Mutations in a nanobody designed against Lactococcus ribosomal protein L5

Target sequence: MIKIPINATKLLGSKVTVDKTIEPVAPRAGVESGYTKYSATSPLQPQGFELRVPNGKGAKPTRRQEVVLTDVTVAYVRNRTPKGKYSQEYVVYAEALKLA

Starting nanobody, numbered sequentially along the chain: QVQLAESGGGLVQAGGSLRLSCAASGRYFIVFDMGWFRQAPGKERDFVAGISGFIGRTYYADSVKGRFTITRDNYKNTLYLQMDSLKPEDTAVYYCKGLIISISDGDVTWVWGQGTLVTVSS

In silico complex, binder last:
């Protein structure tokens, strides 16, 4: 999986809101650390996006919580849709998350 | 350097159909949010349809809703506009617009294509 560093302000805007926690994902040894998936929105992406943050890398946001992200990247991943099918989509990763 | 190139424009009778394509070319980039705009003679450039990069949600101007369909092929880096039930008032130059993410430095910019002319005769 290739993560592409991005200018977060230019892509997302000045703030990011975590709308809800979707699910935690367990680590896969030799592949990647565990992370938690969130549903998030931002001023320039008001339709929303999936945000992934490594477990243990910051505070745990509550529903509709403004956050500050560090080291933001985008990655094209295979993901399960709400209807249980698979599609490929861009998601946002951050190395850490702090409550605003 | 990313360039967007529209094609598929032409002359069509009212009630007809056209399919526009917008191909992105260049190296070391992602085309993210994309959309179609149009400019009739003597008018400003108006939004027609858009598709988000994250969730693929589509958006349409009221004047084209139900008649036009936007799709994209991320493998080919190509955006499409299927235009059905065309009317003379759809006559315009159609422009593709894309939000470009540079892989090399992560910068984010909007880029326009050159436009393709659609003429709908009555």
């Amino acid at each position: 999986m290739i993560k592409i560093p991005i200018n977060a302000t230019k892509l997302l805007g000045s703030k990011v809101t975590v709308d809800k926690t979707i699910e935690p994902v367990a680590p896969r040894a030799g592949v990647e650390s565990g992370y938690t998936k969130y549903s998030a929105t931002s001023p320039l992406q008001p339709q929303g996006f999936e945000l992934r943050v490594p477990n243990g890398k910051g505070a745990k946001p509550t529903r509709r919580q403004e956050v500050v992200l560090t080291d933001v990247t985008v990655a094209y991943v295979r993901n399960r849709t709400p209807k249980g099918k698979y599609s490929q989509e861009y998601v946002v990763y951050a190395e850490a998350l702090k409550l605003a | 350097q990313v360039q967007l190139a529209e094609s598929g424009g032409g002359l069509v009778q009212a009630g007809g159909s056209l399919r526009l394509s917008c191909a992105a070319s260049g190296r070391y980039f992602i085309v993210f949010d994309m959309g179609w705009f149009r400019q009739a003679p003597g008018k400003e450039r108006d939004f027609v349809a858009g598709i988000s990069g994250f969730i693929g949600r589509t958006y349409y101007a009221d004047s084209v809703k139900g008649r036009f369909t936007i799709t994209r092929d991320n493998y080919k880096n190509t955006l499409y506009l299927q235009m059905d039930s065309l009317k003379p008032e759809d006559t315009a130059v159609y422009y593709c617009k894309g939000l470009i993410i540079s892989i090399s430095d992560g910068d984010v910019t909007w880029v326009w294509g050159q436009g393709t002319l659609v003429t709908v005769s009555s």

All structures and binding outcomes described here are computed, not measured.

Candidate 1 carries F32→P in the binder's CDR1, and its affinity for the target is estimated to be higher than that of the starting design. The phenylalanine lies against target L11 and Y90, whereas proline keeps only Y90. Binder G53 gains a backbone-to-backbone hydrogen bond with target Y90, while binder D33 loses its hydrogen bond to target Q45 and binder F54 loses target L12 and V91. The compact, rigid proline may let neighbouring CDR2 settle against the target strand. This candidate becomes the reference.

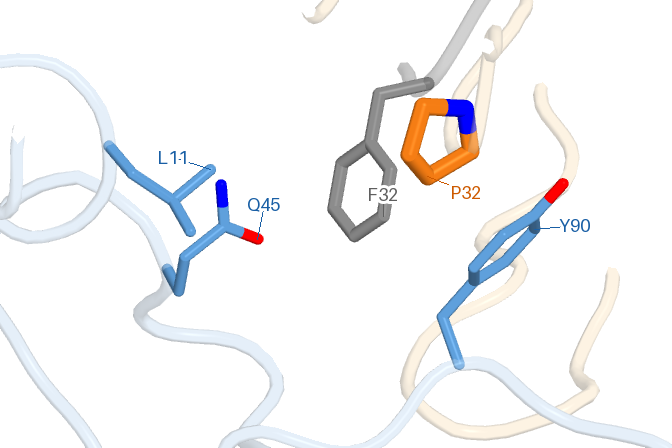
F32→P near target L11, Q45 and Y90, with the old side chain in gray, the new one in orange and target residues in blue. Throughout, dashed lines are the polar contacts of just the one model drawn; a bond that most other predictions lack is treated as absent in the text.

With Y28→N/I30→L/I55→G, candidate 2 likely ranks alongside the reference as a binder. CDR1 position 28 makes no lasting contact either way, and L30 keeps target Y90 but gives up I4. In CDR2, G55 trades packing on target Q47 and G48 for a backbone hydrogen bond to E89. Binder D33 regains target Q45, binder Y59 meets target Q47, and binder F54 exchanges target V74 for V91. Gains and losses seem to balance, and the reference stays.

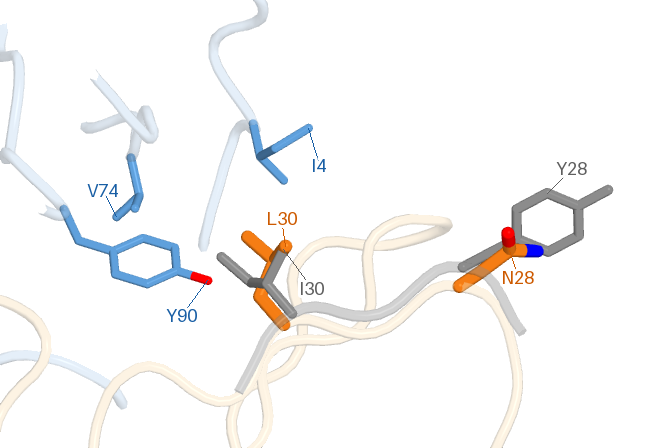
I30→L and Y28→N, with target I4, V74 and Y90.

Candidate 3 tests Y28→N alone, and neither it nor the reference is predicted to be the better binder. Neither side chain engages the target steadily, which probably explains the tolerance. The mutation is not kept.

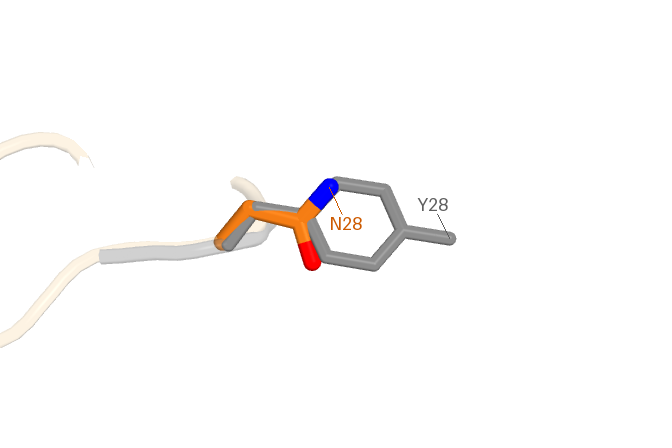
Y28→N, with no target residue near enough to draw.

In candidate 4, F54→V in CDR2 likely disfavors complex formation strongly. The reference's phenylalanine sits in a mostly hydrophobic pocket formed by target L11, Q45, F49, V74, Y90 and V92. With valine, no reliable binding mode emerges, suggesting that a short, branched side chain cannot fill this space.

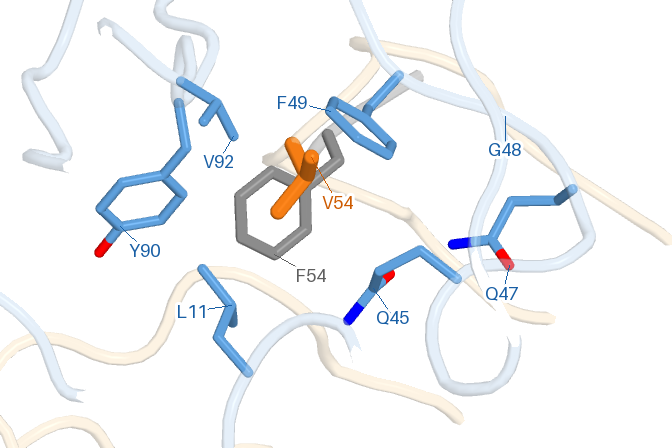
F54→V among target L11, Q45, F49, Y90 and V92.

With S52→N/G53→K/F54→L, all in CDR2, candidate 5's predicted affinity falls sharply. N52 loses the serine's hydrogen bond to target Q47 and only grazes the surface. K53 keeps the backbone bond to target Y90 and adds packing there. L54 forms a backbone bond with target E50 but retains only Y90 from the pocket. New contacts from binder I55 to target F49 and binder Y59 to target Q47 do not compensate. The vacated pocket is a plausible cause, although the three mutations are not separated here.

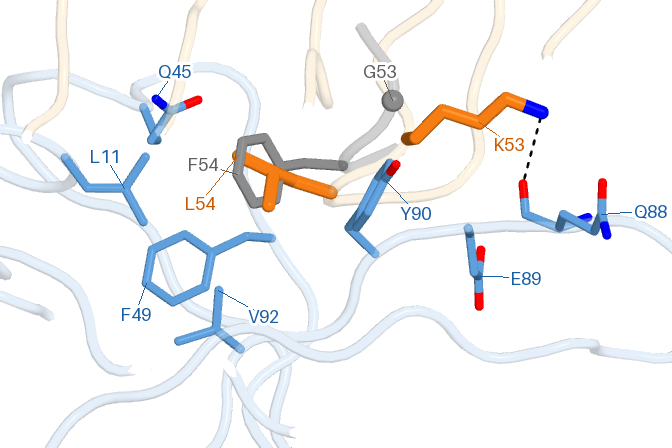
F54→L and G53→K, with target L11, Q45, F49, Y90 and V92.

Candidate 6 carries V108→N in CDR3, and its affinity is estimated to be far below that of the reference. Valine rests on K10 and L11 of a target helix, while the asparagine variant has no dependable placement. A polar amide is probably a poor partner for leucine and the hydrocarbon stem of lysine.

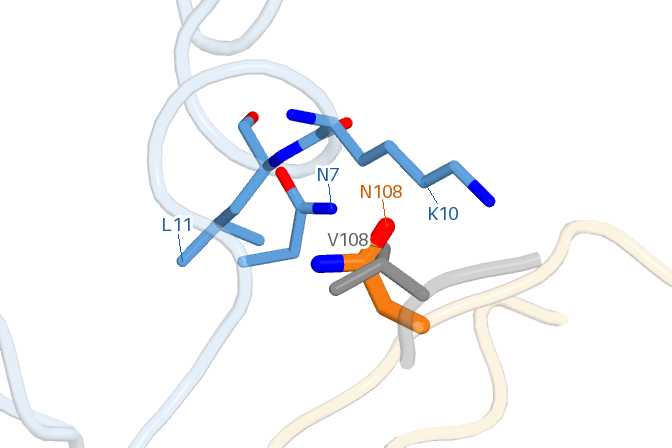
V108→N overlaid on the reference pose, with target N7, K10 and L11.

With I101→G, also in CDR3, candidate 7 likely ranks far below the reference. Isoleucine packs against target I6, and without it the complex cannot be modelled with confidence. Glycine removes that nonpolar contact and may also loosen the loop.

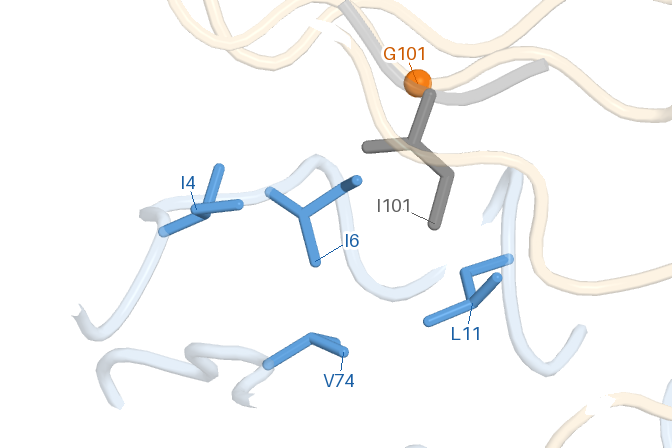
I101→G, with target I4, I6, L11 and V74.

Between the reference and candidate 8, which carries P32→S, the better predicted binder is the reference by a wide margin. Proline touches target Y90, whereas serine yields no convincing complex. Smallness alone therefore seems insufficient at this position. Both proline and the original phenylalanine offer the tyrosine a nonpolar surface that serine lacks.

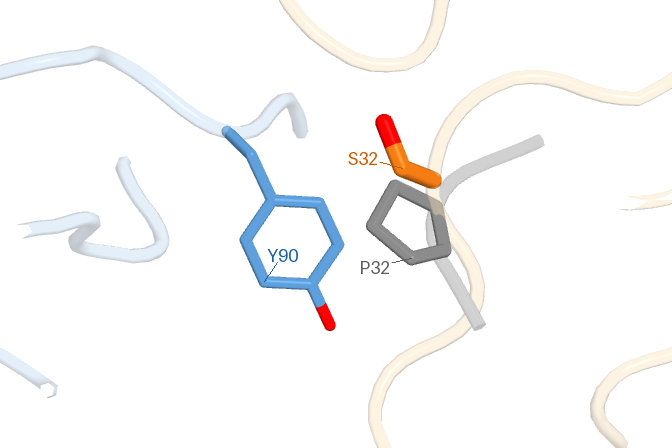
P32→S beside target Y90.

In candidate 9, V108→Q is expected to weigh heavily against complex formation. As with asparagine, the packing on target K10 and L11 gives way to an uncertain binding mode. Lengthening the amide side chain does not help, which points to a need for nonpolar character, and perhaps for valine's branched shape.

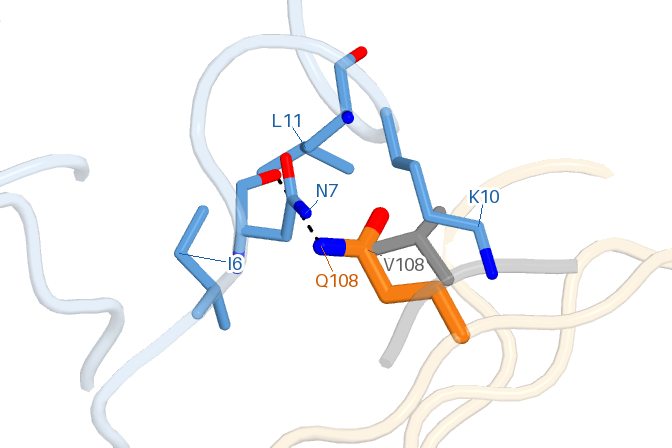
V108→Q, with target I6, N7, K10 and L11.

With I30→L/I55→G/S102→H, candidate 10's predicted affinity increases. L30 again keeps target Y90 and releases I4. G55 leaves target Q47 and G48 and only skims E89 and Y90. In CDR3, S102 brushes target I4, while H102 has no persistent partner. Elsewhere, binder R57 gains a hydrogen bond to the backbone of target Q47, binder D33 recovers its bond to target Q45, and binder F54 exchanges target V74 for V91. These indirect changes may explain the gain, but no single mutation can be credited, particularly as I30→L and I55→G also appear in the neutral candidate 2. All three mutations join F32→P in the new reference.

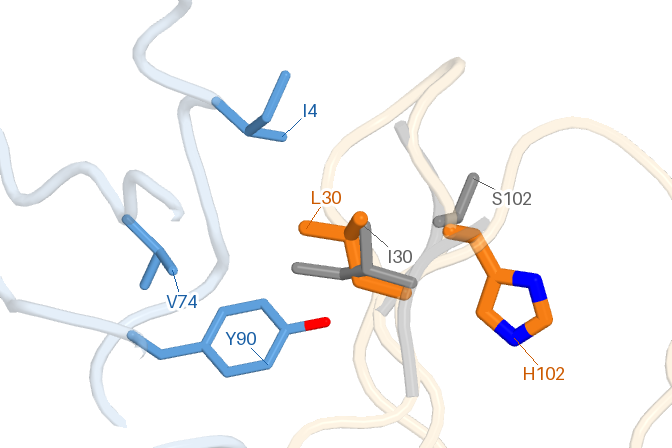
I30→L and S102→H, with target I4, V74 and Y90.

Candidate 11 carries G53→K, and its affinity is estimated to be lower than that of the new reference. Lysine preserves the backbone hydrogen bond with target Y90 and adds packing on that residue, while binder F54 shifts from target V91 to V74. The contacts do not clearly explain the decline, though a side chain here might strain the CDR2 turn.

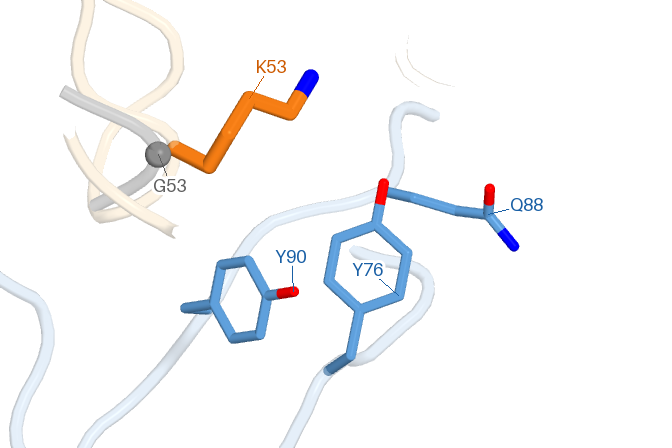
G53→K, with target Y76, Q88 and Y90.

With F54→Y, candidate 12 likely ranks far below the reference. Tyrosine keeps target Q45, F49, Y90 and V92 but loses L11 and V91. Two hydrogen bonds appear, from the backbone of binder V31 to target Y90 and from binder framework residue N74 to the backbone of target Q88, without offsetting the loss. The pocket seems to accommodate the added hydroxyl poorly, so an aromatic ring alone is not enough.

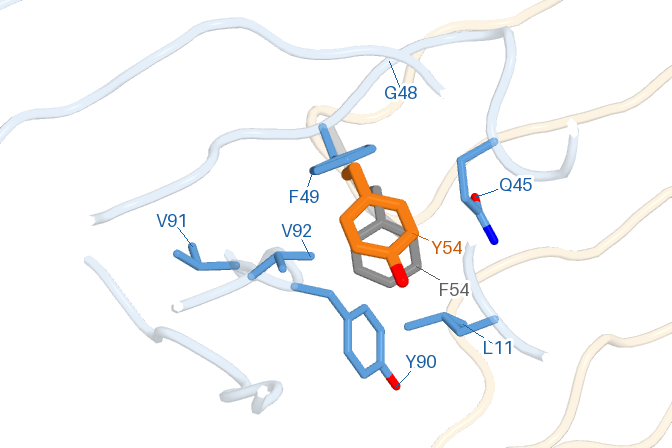
F54→Y among target L11, Q45, F49, Y90, V91 and V92.

Of the reference and candidate 13, with G53→K/F54→Y/I101→V, the reference is predicted to bind far better. In the reference, G53 bonds to the backbone of target Y90, F54 fills the pocket, and I101 touches target I6 and V74. The variant has no credible bound arrangement. Its first two mutations are each unfavorable alone, so the effect of shortening I101 to valine remains unknown.

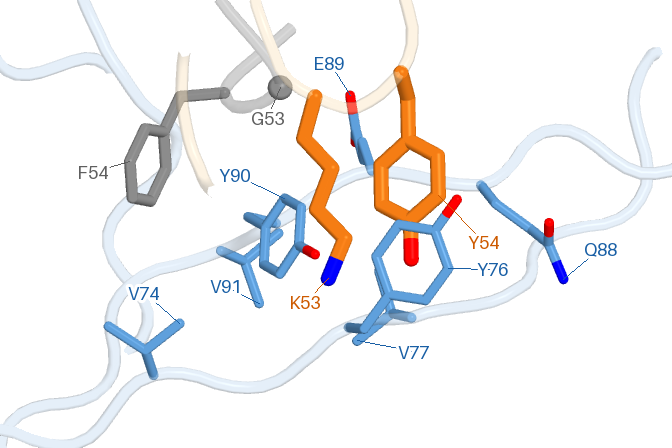
F54→Y and G53→K overlaid on the reference pose, with target V74, Y76, E89, Y90 and V91.

In candidate 14, P32→L/I103→F/G106→A likely disfavors complex formation. Each mutation adds nonpolar contact. L32 reaches target L11 as well as Y90, and in CDR3, F103 packs against target I4, which isoleucine hardly reaches. A106 meets target P5 and I6 while keeping the backbone bond to N7. However, CDR2 loses the hydrogen bonds from binder S52 and R57 to target Q47 and from binder G53 to target Y90, even as binder F54 picks up target V74. The added bulk may displace CDR2. The G53 bond is also absent with phenylalanine at position 32, which hints at P32→L without isolating it.

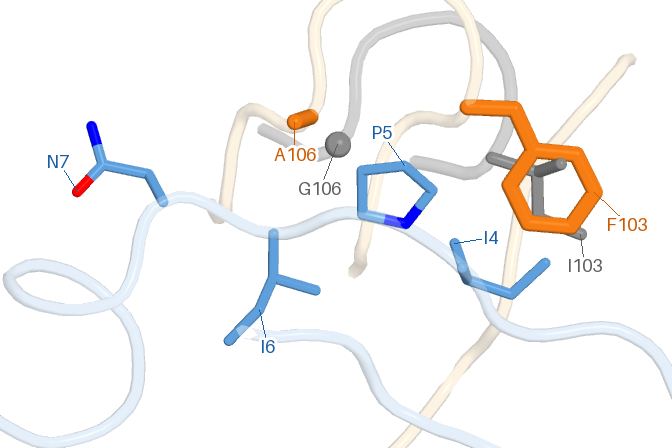
G106→A and I103→F, with target I4, P5, I6 and N7.

With I101→Q, candidate 15's computed affinity drops steeply. Isoleucine lies against target I6 and V74, whereas glutamine leaves the binder without a well-defined position. Together with the glycine result, this suggests that the site needs bulk that is also hydrophobic.

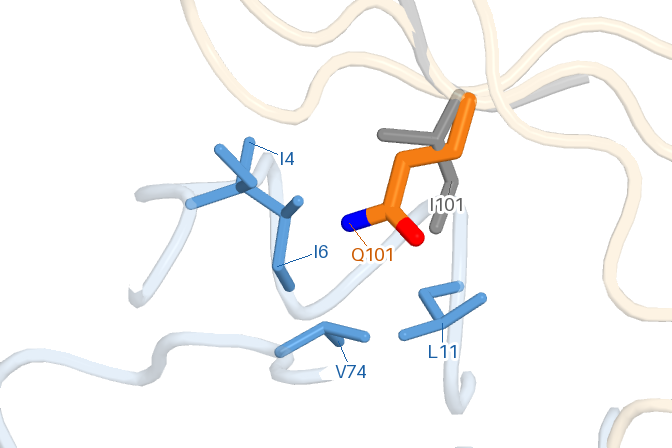
I101→Q overlaid on the reference pose, with target I4, I6, L11 and V74.

Candidate 16 carries F54→L, and its affinity is estimated to be much lower than that of the reference. Leucine retains target L11, Q45 and Y90 but loses F49, V91 and V92, while binder N74 gains packing on target Y76. Hydrophobicity alone appears insufficient, probably because leucine lacks the reach and flat face of the phenyl ring.

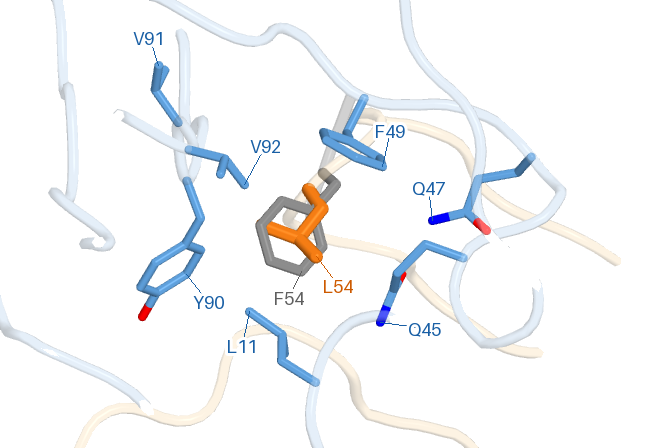
F54→L among target L11, Q45, F49, Y90, V91 and V92.

With S52→T/G53→S/F54→R, candidate 17 likely ranks far beneath the reference. These positions supply hydrogen bonds to target Q47 and Y90 and the pocket-filling ring, and the variant finds no trustworthy fit. Placing a charged arginine in a nonpolar pocket is probably costly, though the other two mutations may contribute.

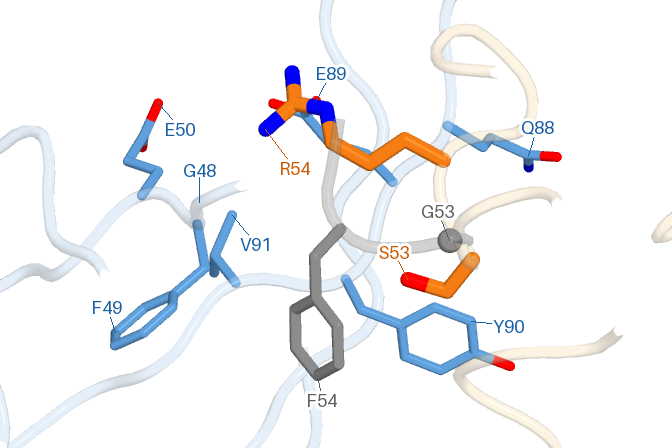
F54→R and G53→S overlaid on the reference pose, with target G48, F49, E50, Y90 and V91.

The best design overall is candidate 10, which carries I30→L/F32→P/I55→G/S102→H relative to the start. It is predicted to bind far better than the starting nanobody, and its interface is modelled with moderate confidence.

Its sequence is: QVQLAESGGGLVQAGGSLRLSCAASGRYFLVPDMGWFRQAPGKERDFVAGISGFGGRTYYADSVKGRFTITRDNYKNTLYLQMDSLKPEDTAVYYCKGLIIHISDGDVTWVWGQGTLVTVSS

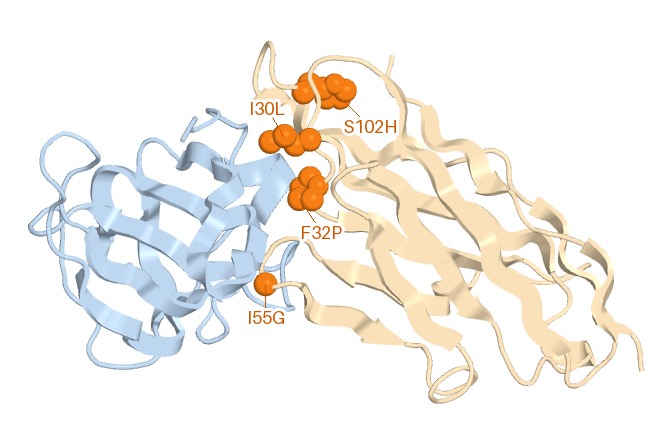
The whole final complex, with the target in pale blue, the binder in pale orange and side chains that differ from the start as orange spheres.

Against this target, the predictions favor phenylalanine at binder position 54, filling the pocket of target L11, Q45, F49, Y90, V91 and V92. They also favor aliphatic side chains in CDR3, with I101 against target I6 and V74, and V108 against target K10 and L11. At target Y90, the preferred arrangement combines packing from binder P32 and L30 with a backbone hydrogen bond from binder G53.

Polar contacts surround this core. Binder D33 bonds to target Q45, binder S52 and R57 to target Q47, binder N74 to target Y76, and the backbone of binder G106 to target N7. Binder D107 forms a salt bridge with target K10. None of these binder residues is mutated alone, so their individual importance is uncertain.

The predictions argue against smaller or more polar replacements for binder F54, amides at 101 or 108, glycine at 101, serine at 32 and lysine at 53. They also suggest avoiding extra packing when it costs the CDR2 hydrogen bonds.